# Designing a minibinder for a Bradyrhizobium response regulator

Target, a response regulator from Bradyrhizobium: MTLSIFLVEDEAVIRMMIADMVESLGHQIAAEAGDIDPALELARSAAFDFAIIDMNLHGLMSFPIADAIAARHIPFIFASGYDSARAADRHQKVLVLQKPFTIDRLQSAIHEAVQAQRN

Starting binder: MPLKEMTPEERREYERVKEFAIEAYSSMSDEELEKVDFSRIYHNFLRRSREEGVEDPEEYGERLYEAYKEGYREARRRR

This is the structural model for those sequences.
């Protein structure tokens, strides 16, 4: 199954790395954002099937972006360079991948998140 | 600017890409690693570098690709 993925990551080089991993798994990047305001706009309006959202964008937590995506009932995961498992209570069931991560762990996280949403 | 002459910021980017690639490939089997399509990866890095609007996207993309490839080589050496 090919997913159309929205990717939010503030560092361009890491965003390119994650995008390449997504494409090597056979998925497509539908949209990308590096800042909160463009990411919020895309989260509310862009067409995508799945999202990968950096938990911290320029020192700010990305939970409003996650809120917008969850309101659309689109599955997503957090990516984090932050070792804390303390996502906001409303997102504590969302999978968090600590960067850097393996391609296999990314594949498994995407699969799990899609399956959890369908249930 | 030659790939061997990097500013401190360029060196940090290089090392971040290399570290990410080491982790990305660390759990793949030898058979999976042999199937990695570096031609596709190279072209994706160049394409995305042009989309970033940097001054010299070919040099930028080539530098990132070399870091990525060195990370892959390191992941293989650690087996």

All complexes here are computer models, so every binding outcome is predicted rather than measured.

## The contact faces of helices 1 and 3

Problem 1. In the starting design, our first reference, binder A24 rests against target M21 and I103 and forms a backbone-to-backbone hydrogen bond with I103. What does A24I do?

Solution. Predicted binding is greatly reduced, and no reliable complex emerges. With the backbones so close, there is probably too little room for isoleucine.

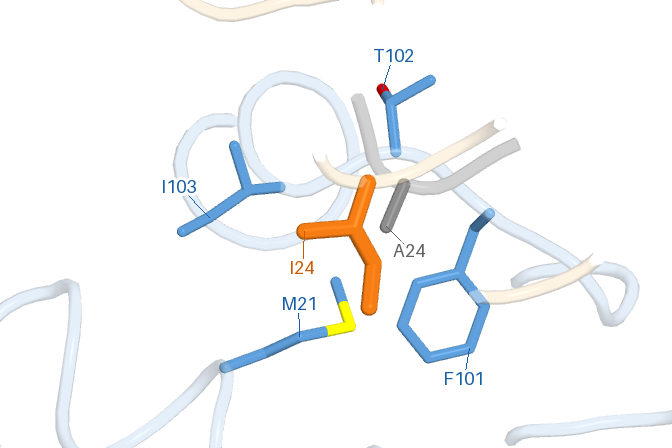
A24I beside target M21, F101, T102 and I103, with the old side chain gray, the new one orange and target residues blue. Dashes in these pictures mark polar contacts in a single prediction; the text goes by what most predictions agree on, which may be fewer bonds.

Problem 2. Binder R16 pairs with target E11 and touches I14, F20 lies against target I14, M17, I18, M21, P100 and F101, and binder E34 has no lasting contact. How do R16E, F20E and E34K fare together?

Solution. They sharply reduce predicted binding, leaving the binder's placement uncertain. Repulsion from target E11 and a charge in a hydrophobic patch are both plausible causes.

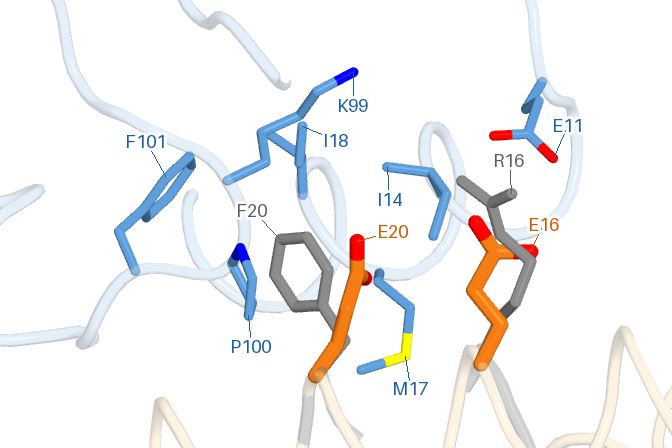
F20E and R16E, overlaid on the reference pose, near target E11, I14, M17 and F101.

Problem 3. Binder N44 hydrogen-bonds to target E23, while binder E19 has no regular partner. What follows from E19I with N44V?

Solution. Predicted binding is much reduced, with no dependable pose. Valine's side chain cannot make that hydrogen bond, which may matter, although either swap could be responsible.

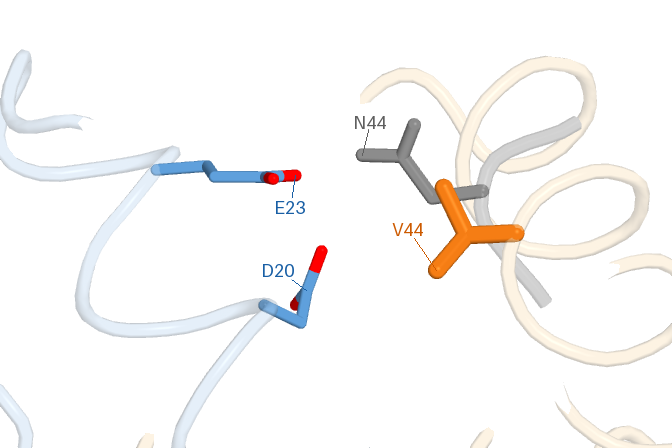
N44V near target D20 and E23.

Problem 4. What if R16G alone removes the binder side chain that forms a salt bridge with target E11 and leans on I14?

Solution. Predicted binding is reduced. Both contacts vanish, and binder F20 loses target F101. The missing salt bridge probably contributes, and flexible glycine may also loosen helix 1.

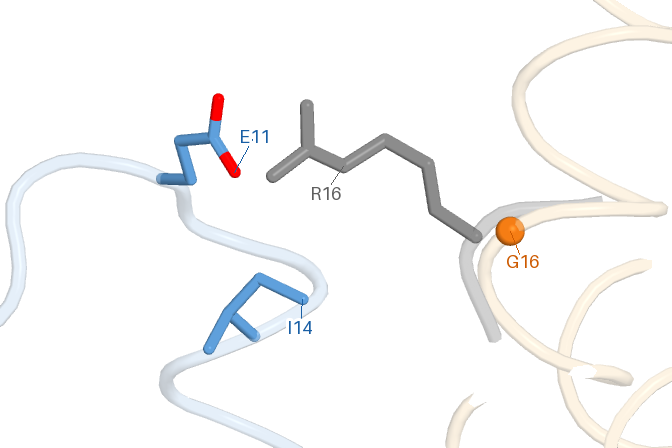
R16G near target E11 and I14.

Problem 5. Binder E23, on helix 1, lies against target P100 and F101. What happens with E23V?

Solution. Predicted binding is improved, and this design becomes the reference. Valine touches the same two loop residues, so the likely gain is a better chemical match: a nonpolar side chain replaces a charge beside nonpolar rings.

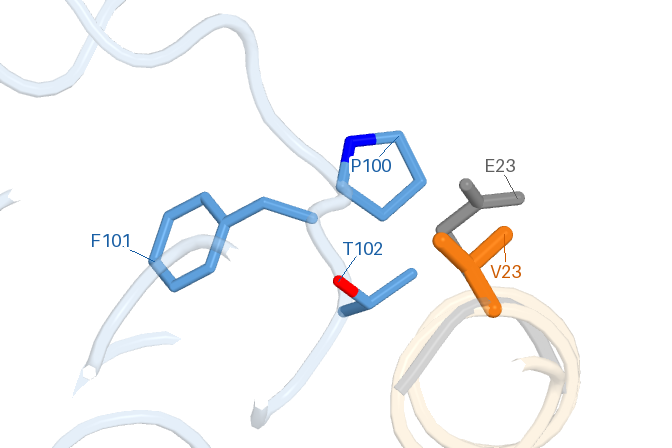
E23V near target P100, F101 and T102.

## The target's acidic residues and hydrophobic patch

Problem 6. On helix 3, binder R48 touches target M16 and forms salt bridges with target E23 and E32. How does R48N compare?

Solution. The swap greatly reduces predicted binding. Asparagine keeps the M16 contact but, being short and neutral, loses both salt bridges, which probably explains the cost.

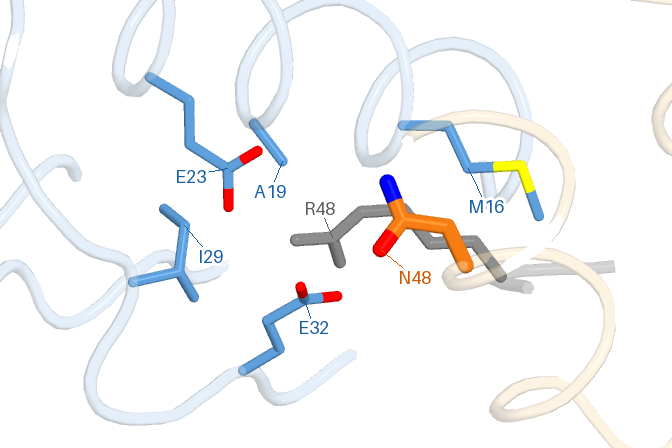
R48N near target M16, E23 and E32.

Problem 7. Binder F20 covers the patch around target M17, A24 adjoins target M21 and I103, and S49 only grazes target M16. What do F20E, A24L and S49A bring?

Solution. Predicted binding is severely reduced, and the model finds no convincing arrangement. A buried charge at 20 and crowding at 24 seem likelier causes than the small change at 49.

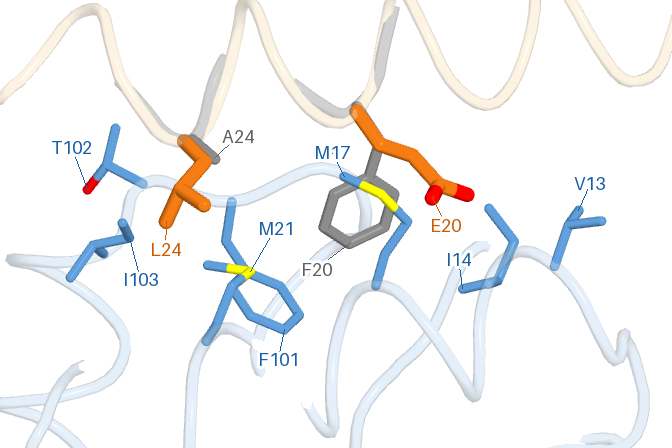
F20E and A24L, overlaid on the reference pose, near target M17, M21 and I103.

Problem 8. Binder N44 has a hydrogen bond to the target's acidic E23. What does a positive charge do here, through N44K?

Solution. Predicted binding is greatly reduced. Lysine gains salt bridges with target D20 and E23, while binder A24 and Y25 stop packing against target I103. The longer side chain may shift the binder, trading a good fit elsewhere for local charge pairs.

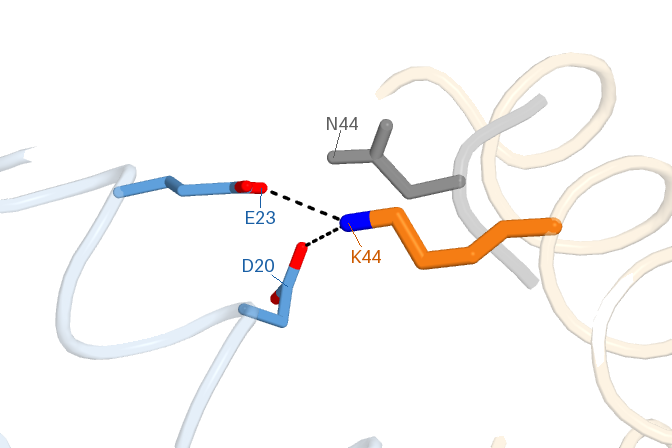
N44K near target D20 and E23.

Problem 9. Binder F20 and A24 both meet target M21, while binder E52 pairs with target R15 and touches A12 and M16. What comes of F20M, A24V and E52A?

Solution. The trio strongly reduces predicted binding and yields no trustworthy pose. Branched valine may crowd position 24, and alanine cannot pair with R15, but the trial does not separate the three effects.

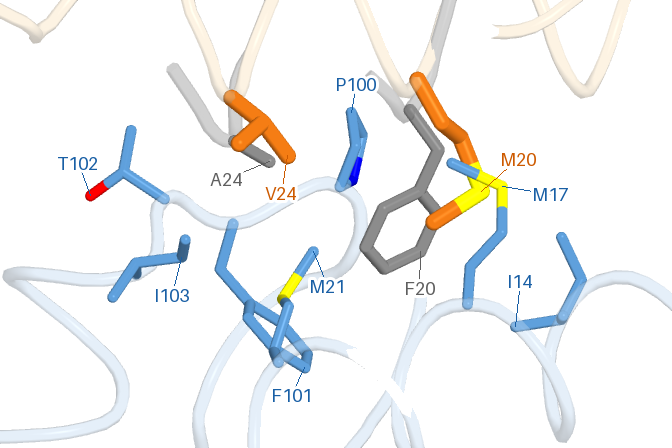
F20M and A24V near target M17, M21, F101 and I103.

Problem 10. Binder F20 spans the patch from target I14 to F101, and A24 bonds to the backbone of target I103. What about F20I with A24I, both still hydrophobic?

Solution. Predicted binding is heavily reduced. Binder I20 reaches only target M17, while I24 merely brushes the target and loses the backbone bond. Shape appears to matter as well as hydrophobicity.

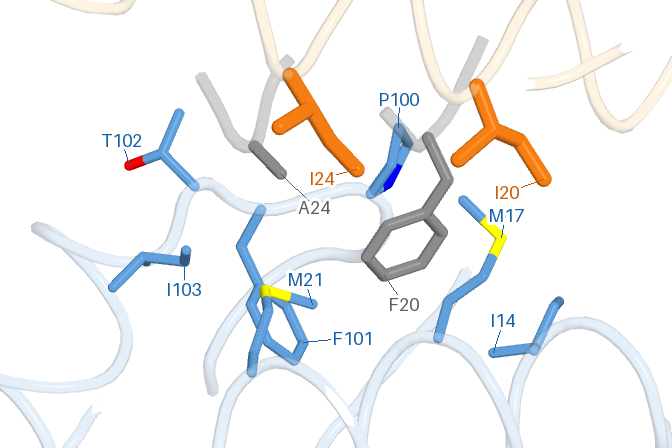
F20I and A24I near target M17, F101, T102 and I103.

Problem 11. Binder A24 sits against target M21 and I103, and R48 bridges target E23 and E32. Where does combining A24T and R48N lead?

Solution. Predicted binding is reduced. Threonine keeps the packing but loses the backbone bond, and asparagine touches target A12 and M16 without either salt bridge. The contacts do not clearly explain why this costs less than R48N alone.

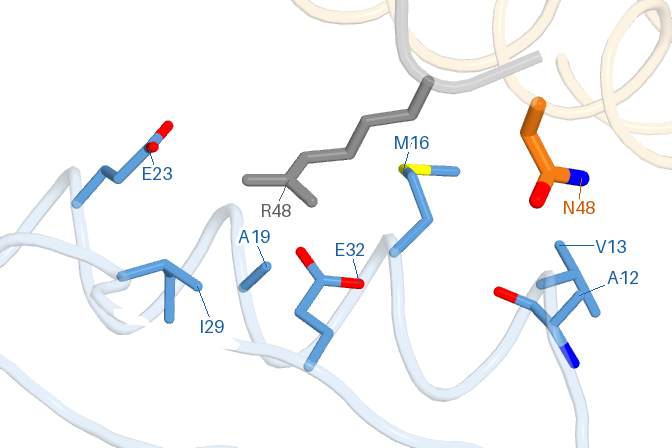
R48N near target A12, M16, E23 and E32.

Problem 12. Binder R40 pairs with target D20 and E23, while binder F20 and A24 occupy the hydrophobic patch. How does the design respond to F20N, A24T and R40H?

Solution. Its predicted binding is greatly reduced, and its position is unresolved. Polar asparagine probably suits the patch poorly, threonine may disturb the backbone bond, and mostly neutral histidine is an unlikely substitute for arginine.

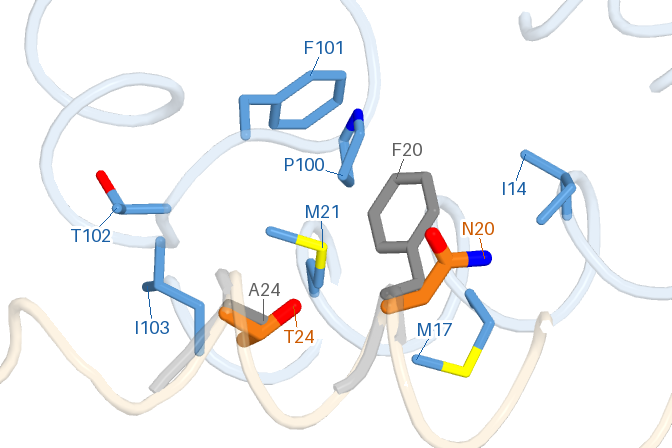
F20N and A24T, overlaid on the reference pose, near target M17, M21 and I103.

## Around target M16 and M17, and out to the rim

Problem 13. Binder F20 touches target I14, M17, M21 and the K99 to F101 loop. On helix 4, binder Y68 touches target M17 and hydrogen-bonds to D20. What results from F20M with Y68L?

Solution. Predicted binding is improved, and both swaps enter the reference. Methionine keeps only I14 and M17, and leucine only M17, so the contacts do not explain the gain. Leucine might sit better against M17 or within the binder, but neither swap is tested alone.

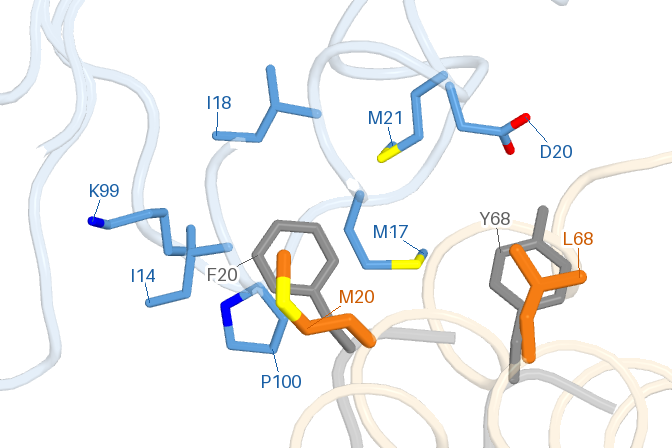
F20M and Y68L near target I14, M17 and D20.

Problem 14. Binder M20 now meets target I14 and M17, M28 skims target I103, and binder E51 has no consistent partner. What do M20F, M28L and E51R do?

Solution. They improve predicted binding, and all three are carried forward. Phenylalanine again covers the broad patch, leucine settles against target I103, and arginine forms a salt bridge with target E32. Fuller packing and complementary charge could both contribute.

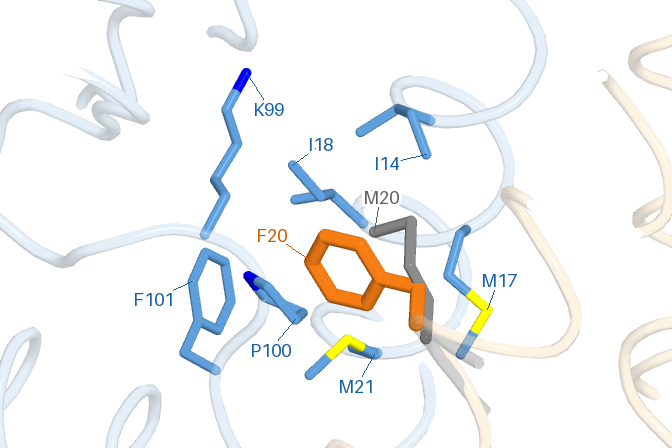
M20F near target I14, M17, I18, M21, P100 and F101.

Problem 15. Binder R48 lies along target M16 and A19 and pairs with target E23 and E32. How does R48M, long but uncharged, perform?

Solution. Predicted binding is sharply reduced. Methionine touches target V13 and M16, but the salt bridges are gone. Together with R48N, this suggests that the position depends on positive charge.

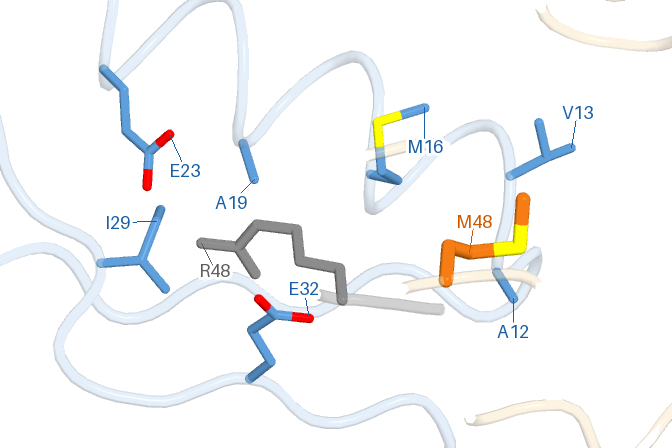
R48M near target V13, M16, E23 and E32.

Problem 16. Binder S27, in a loop, touches target T102 and hydrogen-bonds to D104, and binder Y60, on helix 4, touches target V13. What is the effect of S27G with Y60W?

Solution. Predicted binding is essentially unchanged, so the reference stays. Glycine loses the hydrogen bond, while tryptophan spreads over target A12, V13 and M16. The effects may cancel, or both may be small.

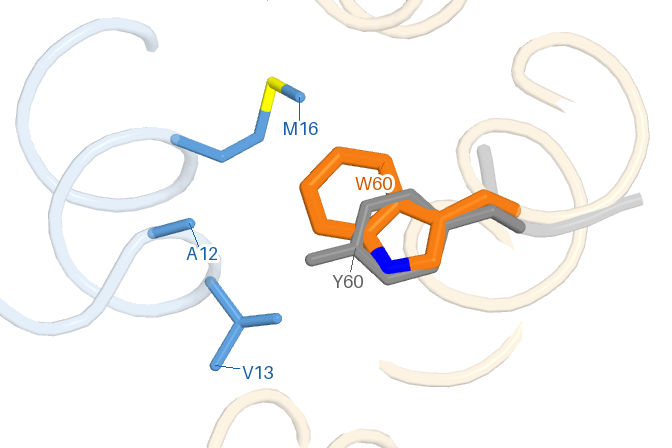
Y60W near target A12, V13 and M16.

Problem 17. Binder A24 touches target M21 and bonds to the backbone of I103, while binder E52 pairs with target R15. What happens with A24G and E52N?

Solution. The pair reduces predicted binding. Glycine preserves the backbone bond but gives up M21, and asparagine only grazes target R15 and M16. The lost methyl group, the lost charge or both may be responsible.

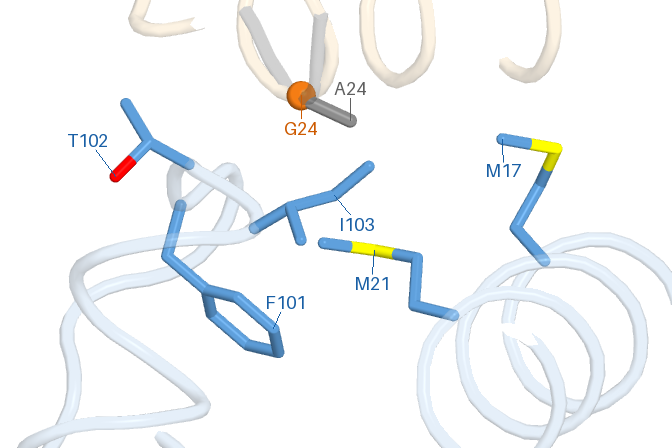
A24G near target M21, T102 and I103.

## The whole interface

The best design comes from trial 14. It differs from the start by E23V, M28L, E51R and Y68L, its predicted binding is greatly improved, and its interface is modelled with confidence.

Final binder: MPLKEMTPEERREYERVKEFAIVAYSSLSDEELEKVDFSRIYHNFLRRSRREGVEDPEEYGERLYEALKEGYREARRRR

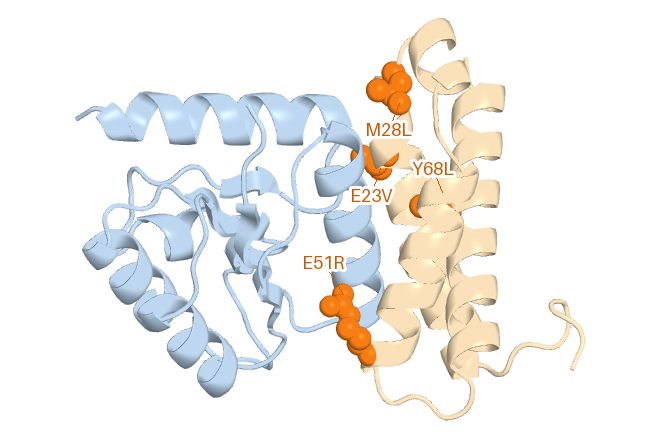
The final complex, with the target pale blue, the binder pale orange and side chains that differ from the start as orange spheres.

The predictions favor a hydrophobic center on binder helix 1. F20 gives the broadest coverage of the patch around target M17 and M21, although methionine also serves alongside Y68L. Valine at binder position 23 suits target P100 and F101, and is the only improvement traced to a single swap. Alanine seems to fit position 24, small enough to allow the backbone bond to target I103 yet able to touch M21. Leucines at 28 and 68 meet target I103 and M17, though each arrives with other swaps.

Around this center, the models favor complementary charges. Binder R16 pairs with target E11, and binder E52 with target R15. Binder R40, R47, R48 and R51 face the target's acidic D20, E23 and E32, with the clearest evidence for R48, while neutral N44 supplies a hydrogen bond.

The predictions argue against bulk at binder position 24 and against removing the arginine at 16 or 48. They also disfavor lysine at 44, despite its new salt bridges, and, on the evidence of combined swaps only, charged or strongly polar side chains at 20.